# Mutating a nanobody against a Myxococcia DUF4224 domain-containing protein

Target sequence, possibly one domain of the protein: MATLDQIDEAFNANFRQRSGPRQRAKLEALGQGNYRATYDGEKTEFPVREGATEMQLPGITRDPAMRLWEAVRKKRG

Starting nanobody, numbered sequentially along the chain: QVQLQESGGGTVQPGGSLKLSCSAAPESFRSFLLVGWFRQAPGQEREFVAGINLRRGSTYYADSVKGRFTISRDNAMNAVYLQMNSVKAEDTAVYYCAAARYIYIDGGVAFAAYWGQGTQVTVSS

Computed backbone of the complex, before any changes:
């Protein structure tokens, strides 16, 4: 079972590839397998399915991390 | 910084075999803890296929590929491979190499992932 800490680590490992090594998005559980990531006033929400393993988290969180960074980048111009 | 490059993709018949390669440049994989293969078919999430812990040598496989695919690495840590045997139509996807390591920053360390651009594998008769 994936924990919030594991999801946070996987999301931010992906986020840092695009945003840089010092960047960290805030992860929150919303309930029912839904999560929110927030950075610099932008947010994205994404599901993590029941039964996802830690090994699957990099693949699950990659697209949400890219979406969040793209929103931040467009805001900053 | 580090760029991952996949190669070896193509079209293969069901039941056939294909070997994918991933290289890291300008560095090798020596600085990395984990390397893995993921795949993504249209409209699906990027799913884990196989991984290797470079420190311990342990390997991991998705249930859907156990017994058919093998992850390995060369001795010089210049490449990581995915040997795909007994391929099925459901193996059709873009295959991505991913690698992860700790990096040092102000106030501690961070865990960072790096992805290649992907290589297409199509299983077709």
């Amino acid at each position: 079972m994936a924990t919030l800490d594991q999801i946070d680590e996987a999301f931010n490992a992906n986020f840092r590839q695009r945003s840089g090594p010092r960047q960290r998005a805030k992860l929150e559980a919303l309930g029912q397998g839904n999560y929110r990531a927030t950075y610099d006033g932008e947010k994205t929400e994404f599901p993590v399915r029941e039964g996802a393993t830690e090994m699957q988290l990099p693949g699950i969180t990659r697209d949400p991390a890219m979406r969040l960074w793209e929103a931040v980048r467009k805001k900053r111009g | 910084q580090v760029q991952l490059q996949e190669s070896g993709g193509g079209t293969v018949q069901p039941g056939g075999s294909l070997k994918l390669s991933c290289s890291a440049a300008p560095e090798s994989f020596r600085s990395f803890l984990l390397v893995g293969w993921f795949r993504q078919a249209p409209g699906q999430e990027r799913e884990f296929v196989a991984g290797i812990n470079l420190r311990r040598g342990s390997t991991y496989y998705a249930d859907s590929v156990k017994g058919r695919f093998t992850i390995s690495r060369d001795n010089a840590m210049n490449a990581v491979y995915l040997q795909m045997n007994s391929v099925k139509a459901e193996d059709t996807a873009v295959y991505y190499c991913a690698a992860a390591r700790y990096i040092y920053i102000d106030g501690g360390v961070a865990f960072a992932a790096y992805w290649g651009q992907g290589t297409q594998v199509t299983v077709s008769s």

Every structure and outcome here is predicted, and none has been measured.

## Y60→N/A100→Y

Q: What do asparagine in the nanobody's CDR2 loop and tyrosine in its CDR3 do together?

A: The variant ranks far worse than the starting design, which remains the incumbent, or best so far. Y60 lies against target M55, while A100 has no steady partner. The variant cannot be placed reliably on the target, and neither mutation can be blamed alone.

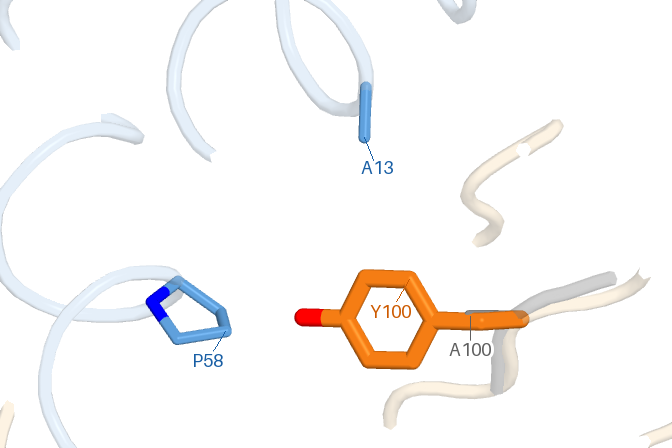
A100→Y overlaid on the earlier pose near target A13 and P58, with the old side chain gray, the new one orange and target residues blue. Only one of the repeated predictions is pictured each time, with dashes for its possible hydrogen bonds; a bond that most other predictions lack is treated as absent in the text.

## A110→L/A113→V

Q: How do larger aliphatic side chains fare in place of two CDR3 alanines?

A: They score far below the incumbent, with no dependable pose. A110 rests on target R16, and A113 forms a backbone-to-backbone hydrogen bond with target A13, in a helix. Backbones that close may leave little room for a branched valine.

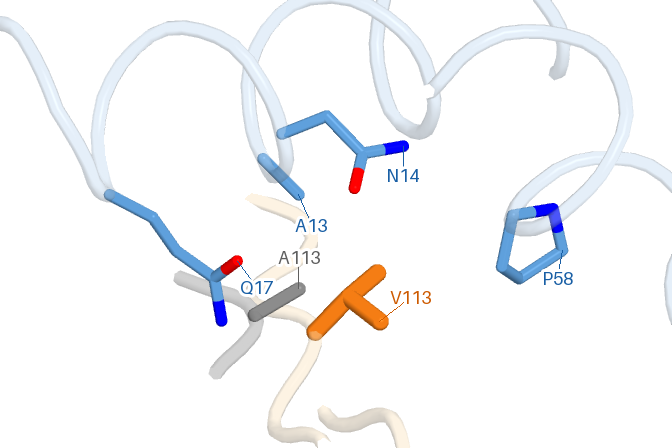
A113→V beside target A13, N14, Q17 and P58.

## I105→V/F111→W/Y114→D

Q: What if CDR3 gets a shorter side chain, a bigger ring and an acid?

A: The trio comes out far behind in the prediction. I105 contacts target P21 and R22, and Y114 grazes target Q17. F111 lies against target E9 and A13 and makes a backbone hydrogen bond to target R16. The new placement is too uncertain to show which change matters.

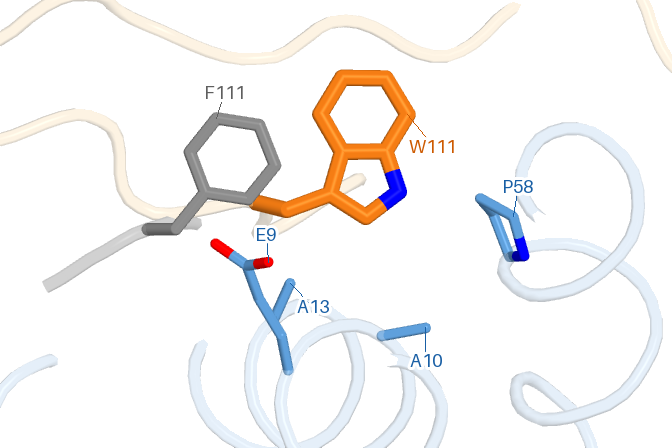
F111→W overlaid on the earlier pose near target E9, A10 and A13.

## Y60→R/Y102→D/D106→E

Q: What comes of swapping two tyrosines for charged residues and lengthening a CDR3 acid?

A: This ranks far worse and yields no trustworthy pose. The ring against target M55 is gone, and an acid replaces Y102, which brushes target E9. Lost packing or charge repulsion could contribute.

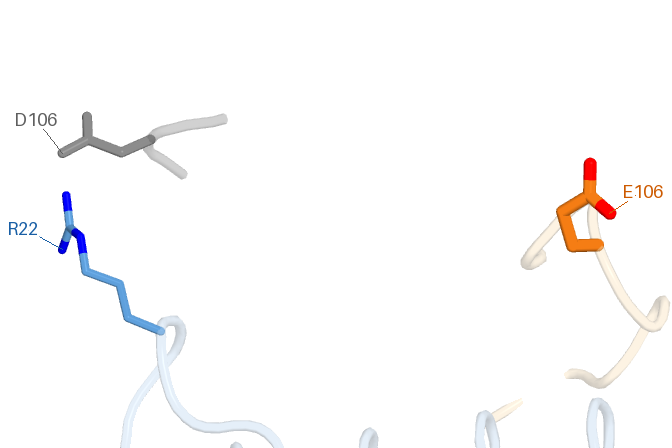
D106→E overlaid on the earlier pose near target R22.

## D106→Y

Q: Does trading this CDR3 acid for a ring matter?

A: It ranks about level with the incumbent and is not kept. Aspartate and tyrosine both only skim target R22, suggesting that little depends on this side chain here.

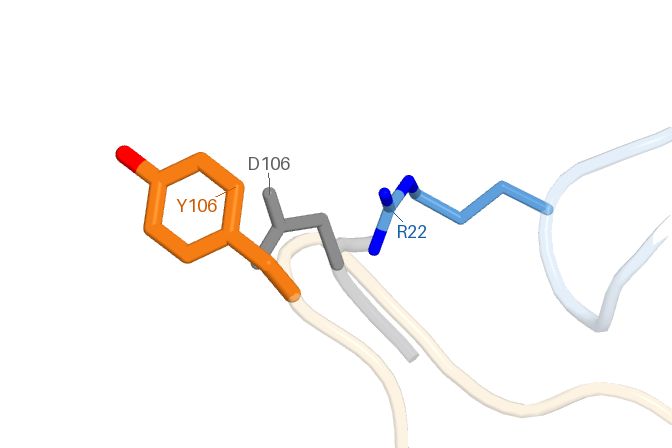
D106→Y beside target R22.

## A112→W/A113→H/Y114→Q

Q: How does rewriting three consecutive CDR3 residues turn out?

A: The variant scores far below the incumbent and has no reliable placement. A112 and Y114 lightly touch target A13 and Q17, respectively, on either side of A113's backbone bond. Two new rings may crowd that close approach.

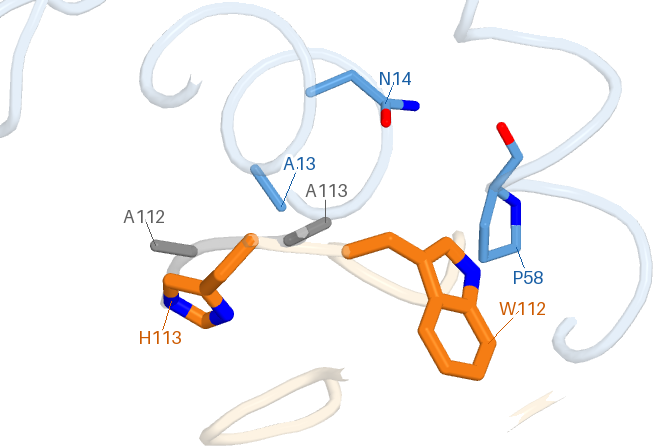
A112→W/A113→H overlaid on the earlier pose near target A13, N14 and P58.

## Y60→W/A110→V

Q: What about a larger ring in CDR2 and valine in CDR3?

A: The pair ranks better and becomes the incumbent. The partners are unchanged: W60 meets target M55, and V110 meets target R16. Either may bury more nonpolar surface, since even arginine offers a hydrocarbon stem, but their contributions cannot be separated.

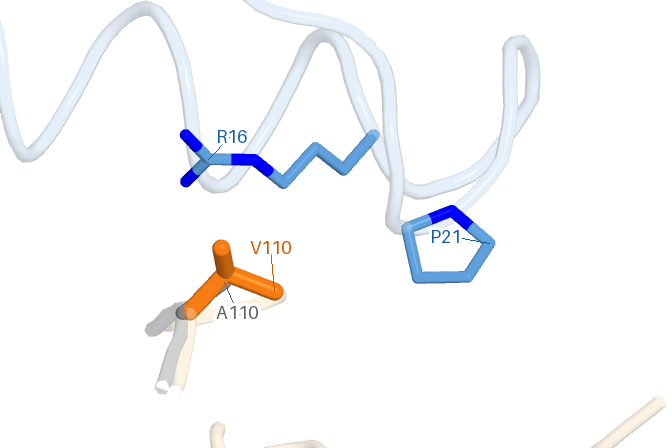
A110→V beside target R16 and P21.

## A112→I

Q: What does isoleucine do at this CDR3 position?

A: It comes out ahead and is carried forward. Where alanine only grazes target A13, isoleucine nestles against target R16, Q17 and P21. That broader packing plausibly outweighs the contact that nanobody I103 loses with target P21.

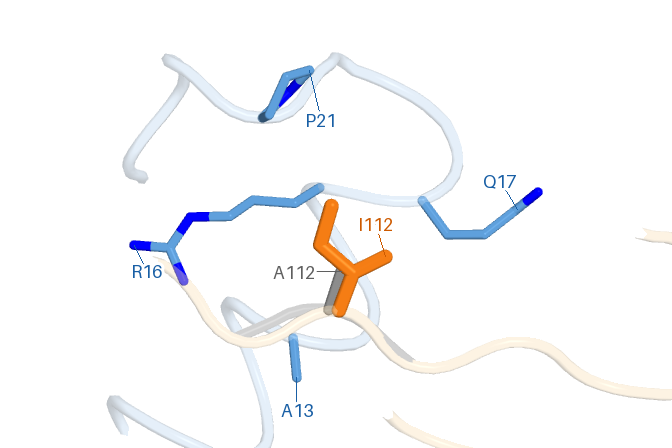
A112→I among target A13, R16, Q17 and P21.

## V110→F

Q: How does phenylalanine compare with the new valine?

A: It ranks far worse, leaving the pose unresolved. V110 now contacts both R16 and P21 on the target, as nanobody I112 does, so a ring may overfill their shared space.

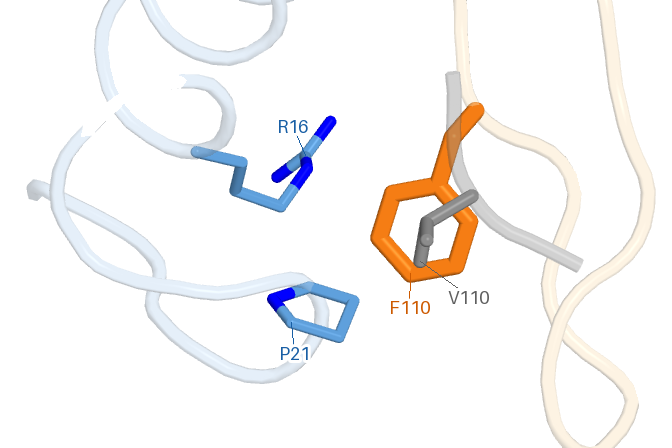
V110→F beside target R16 and P21.

## I112→S

Q: What if position 112 becomes small and polar?

A: The variant falls far behind in the prediction, with no credible pose. Serine probably cannot replace isoleucine's nonpolar contact with target R16, Q17 and P21, on which this incumbent seems to depend.

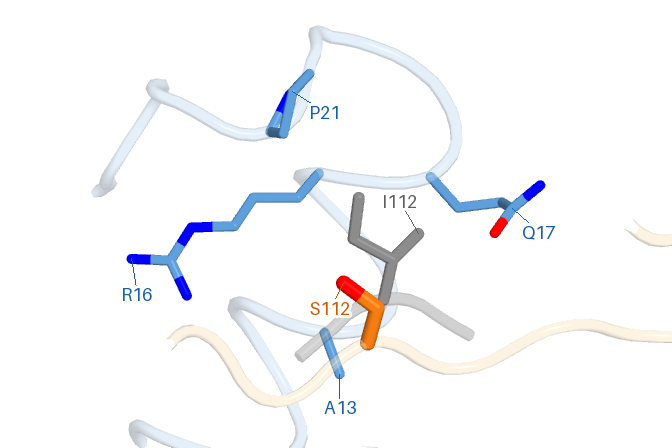
I112→S among target A13, R16, Q17 and P21.

## I103→P/V110→L/I112→Y

Q: How does CDR3 respond to a proline and two larger side chains?

A: The result scores far below the incumbent and cannot be positioned with confidence. I103 has no stable contact, but V110 and I112 share target R16 and P21. Crowding there is possible, as is a loop reshaped by proline.

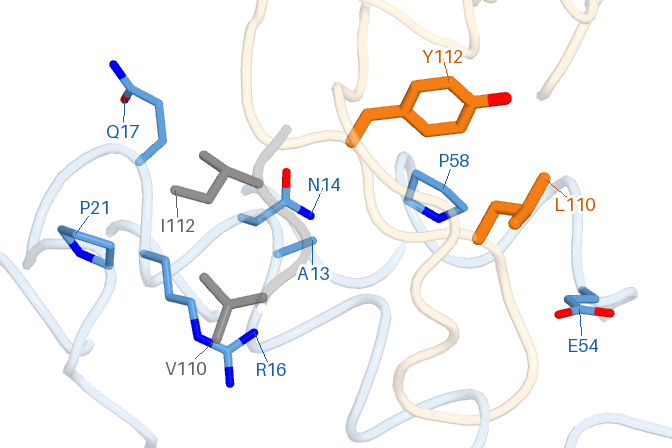
V110→L/I112→Y overlaid on the earlier pose near target R16, Q17 and P21.

## V110→I/F111→L/A113→M

Q: What do three hydrophobic swaps in CDR3 do?

A: Together they rank far worse, and the pose becomes uncertain. F111 and A113 make backbone hydrogen bonds to target R16 and A13, respectively. Differently shaped side chains may push those bonds out of alignment.

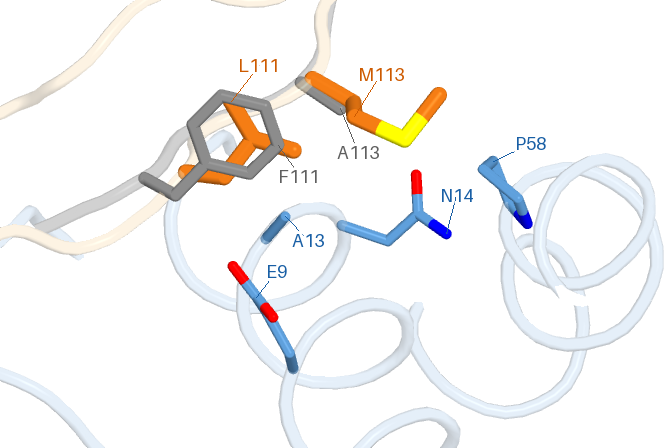
F111→L/A113→M overlaid on the earlier pose near target E9, A13 and N14.

## I112→M/A113→T

Q: How do methionine and threonine fare side by side?

A: They come out far behind, without a reliable pose. Flexible methionine may fit target R16, Q17 and P21 less snugly than isoleucine, and branched threonine may strain the backbone bond to target A13.

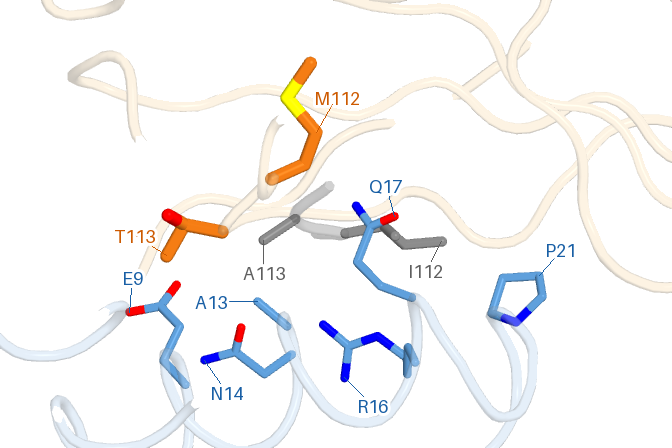
I112→M/A113→T near target A13, R16, Q17 and P21.

## I112→Y

Q: What does tyrosine at 112 do by itself?

A: It scores far below the incumbent, and no convincing pose emerges. Its long, flat side chain presumably fits poorly where isoleucine meets target R16, Q17 and P21.

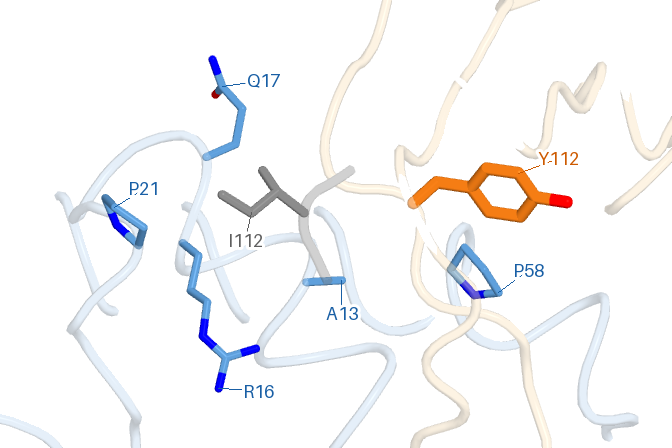
I112→Y overlaid on the earlier pose near target R16, Q17 and P21.

## A98→W/A100→Y/I112→S

Q: What happens when serine at 112 comes with two rings early in CDR3?

A: The combination ranks better and becomes the incumbent. Neither alanine has a steady partner, whereas W98 reaches target P58 and Y100 reaches target A13. S112 only brushes target A13, R16 and Q17, and nanobody I103 regains target P21.

Since I112→S alone ranks far worse, the rings probably compensate, though neither is tested by itself. A100→Y also appears in the first variant, so a mutation's company can matter greatly.

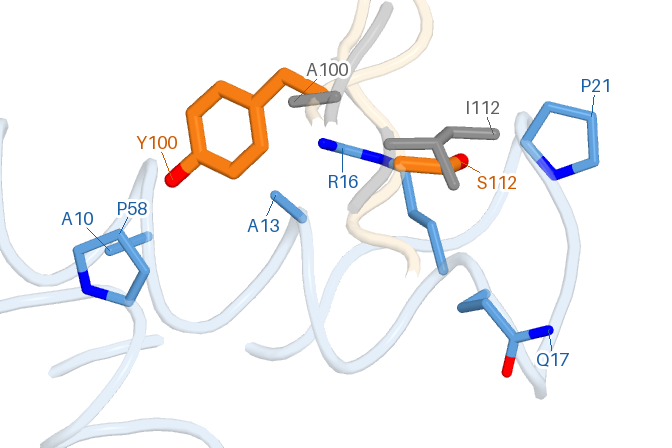
A100→Y/I112→S near target A13, R16, Q17, P21 and P58.

## W60→N/I103→P/Y104→L

Q: What follows from asparagine in CDR2 plus proline and leucine in CDR3?

A: The variant ranks worse. N60 keeps only a trace of tryptophan's contact with target M55. P103 lets go of target P21, which position 104, previously unengaged, now just grazes. Nanobody Y114 also loses its packing against target Q17. Any of these losses could contribute.

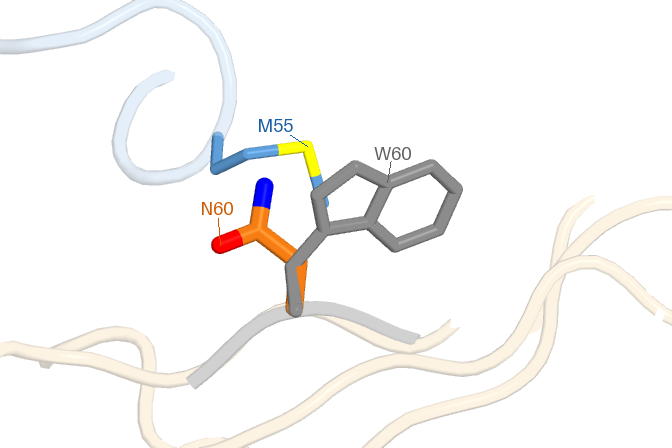
W60→N beside target M55.

## V110→F

Q: How does phenylalanine at 110 fare alongside W98, Y100 and S112?

A: It scores below the incumbent, though by less than before. Valine contacts target R16 and P21, while the ring keeps only R16, suggesting that the compact shape fits better.

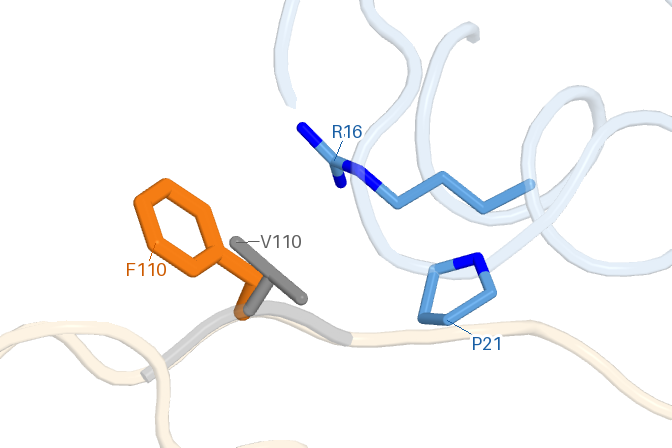
V110→F next to target R16 and P21.

## Y60→W/A98→W/A100→Y/A110→V/A112→S

The best design carries these five mutations, ranks far better than the start and has a confidently predicted interface.

Final nanobody: QVQLQESGGGTVQPGGSLKLSCSAAPESFRSFLLVGWFRQAPGQEREFVAGINLRRGSTWYADSVKGRFTISRDNAMNAVYLQMNSVKAEDTAVYYCWAYRYIYIDGGVVFSAYWGQGTQVTVSS

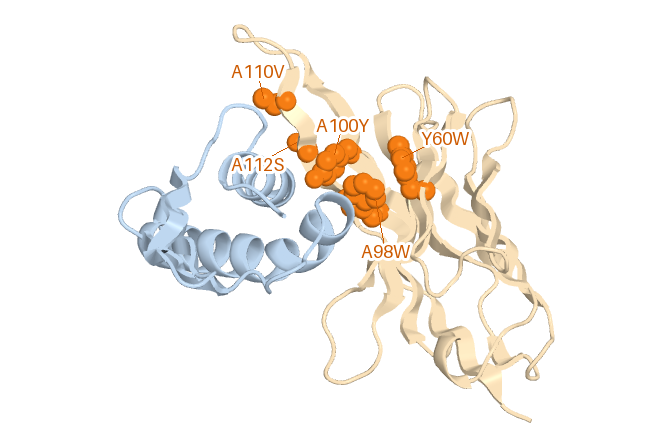
The final complex, with the target pale blue, the nanobody pale orange and the mutated side chains as orange spheres.

## What this target wants

The predictions favor aromatic side chains against the target's helices: nanobody W60 on target M55, W98 on target P58 and Y100 on target A13. Each arrives with other mutations, so their individual worth is uncertain. They also favor a compact valine at nanobody position 110, spanning target R16 and P21. At 112, isoleucine ranks best of the residues tried while 98 and 100 are alanines, but serine serves once both are aromatic.

Unchanged residues carry much of the modelled interface. In CDR3, F111 and A113 supply backbone hydrogen bonds, I103 and I105 cover the target loop at P21 and R22, and D106 ends up in a salt bridge with target R22. In the untested framework, F38 and F48 cover target M55, Q56, P58 and G59, E45 pairs with target R49, and W115 hydrogen-bonds to target N14.

On the nanobody, the predictions disfavor phenylalanine at 110, tyrosine at 112, and serine at 112 without added packing elsewhere. Every variant that enlarges A113 or removes the ring at 60 also falls behind. Those changes always come with others, but the cautious choice is to keep 113 small and 60 aromatic.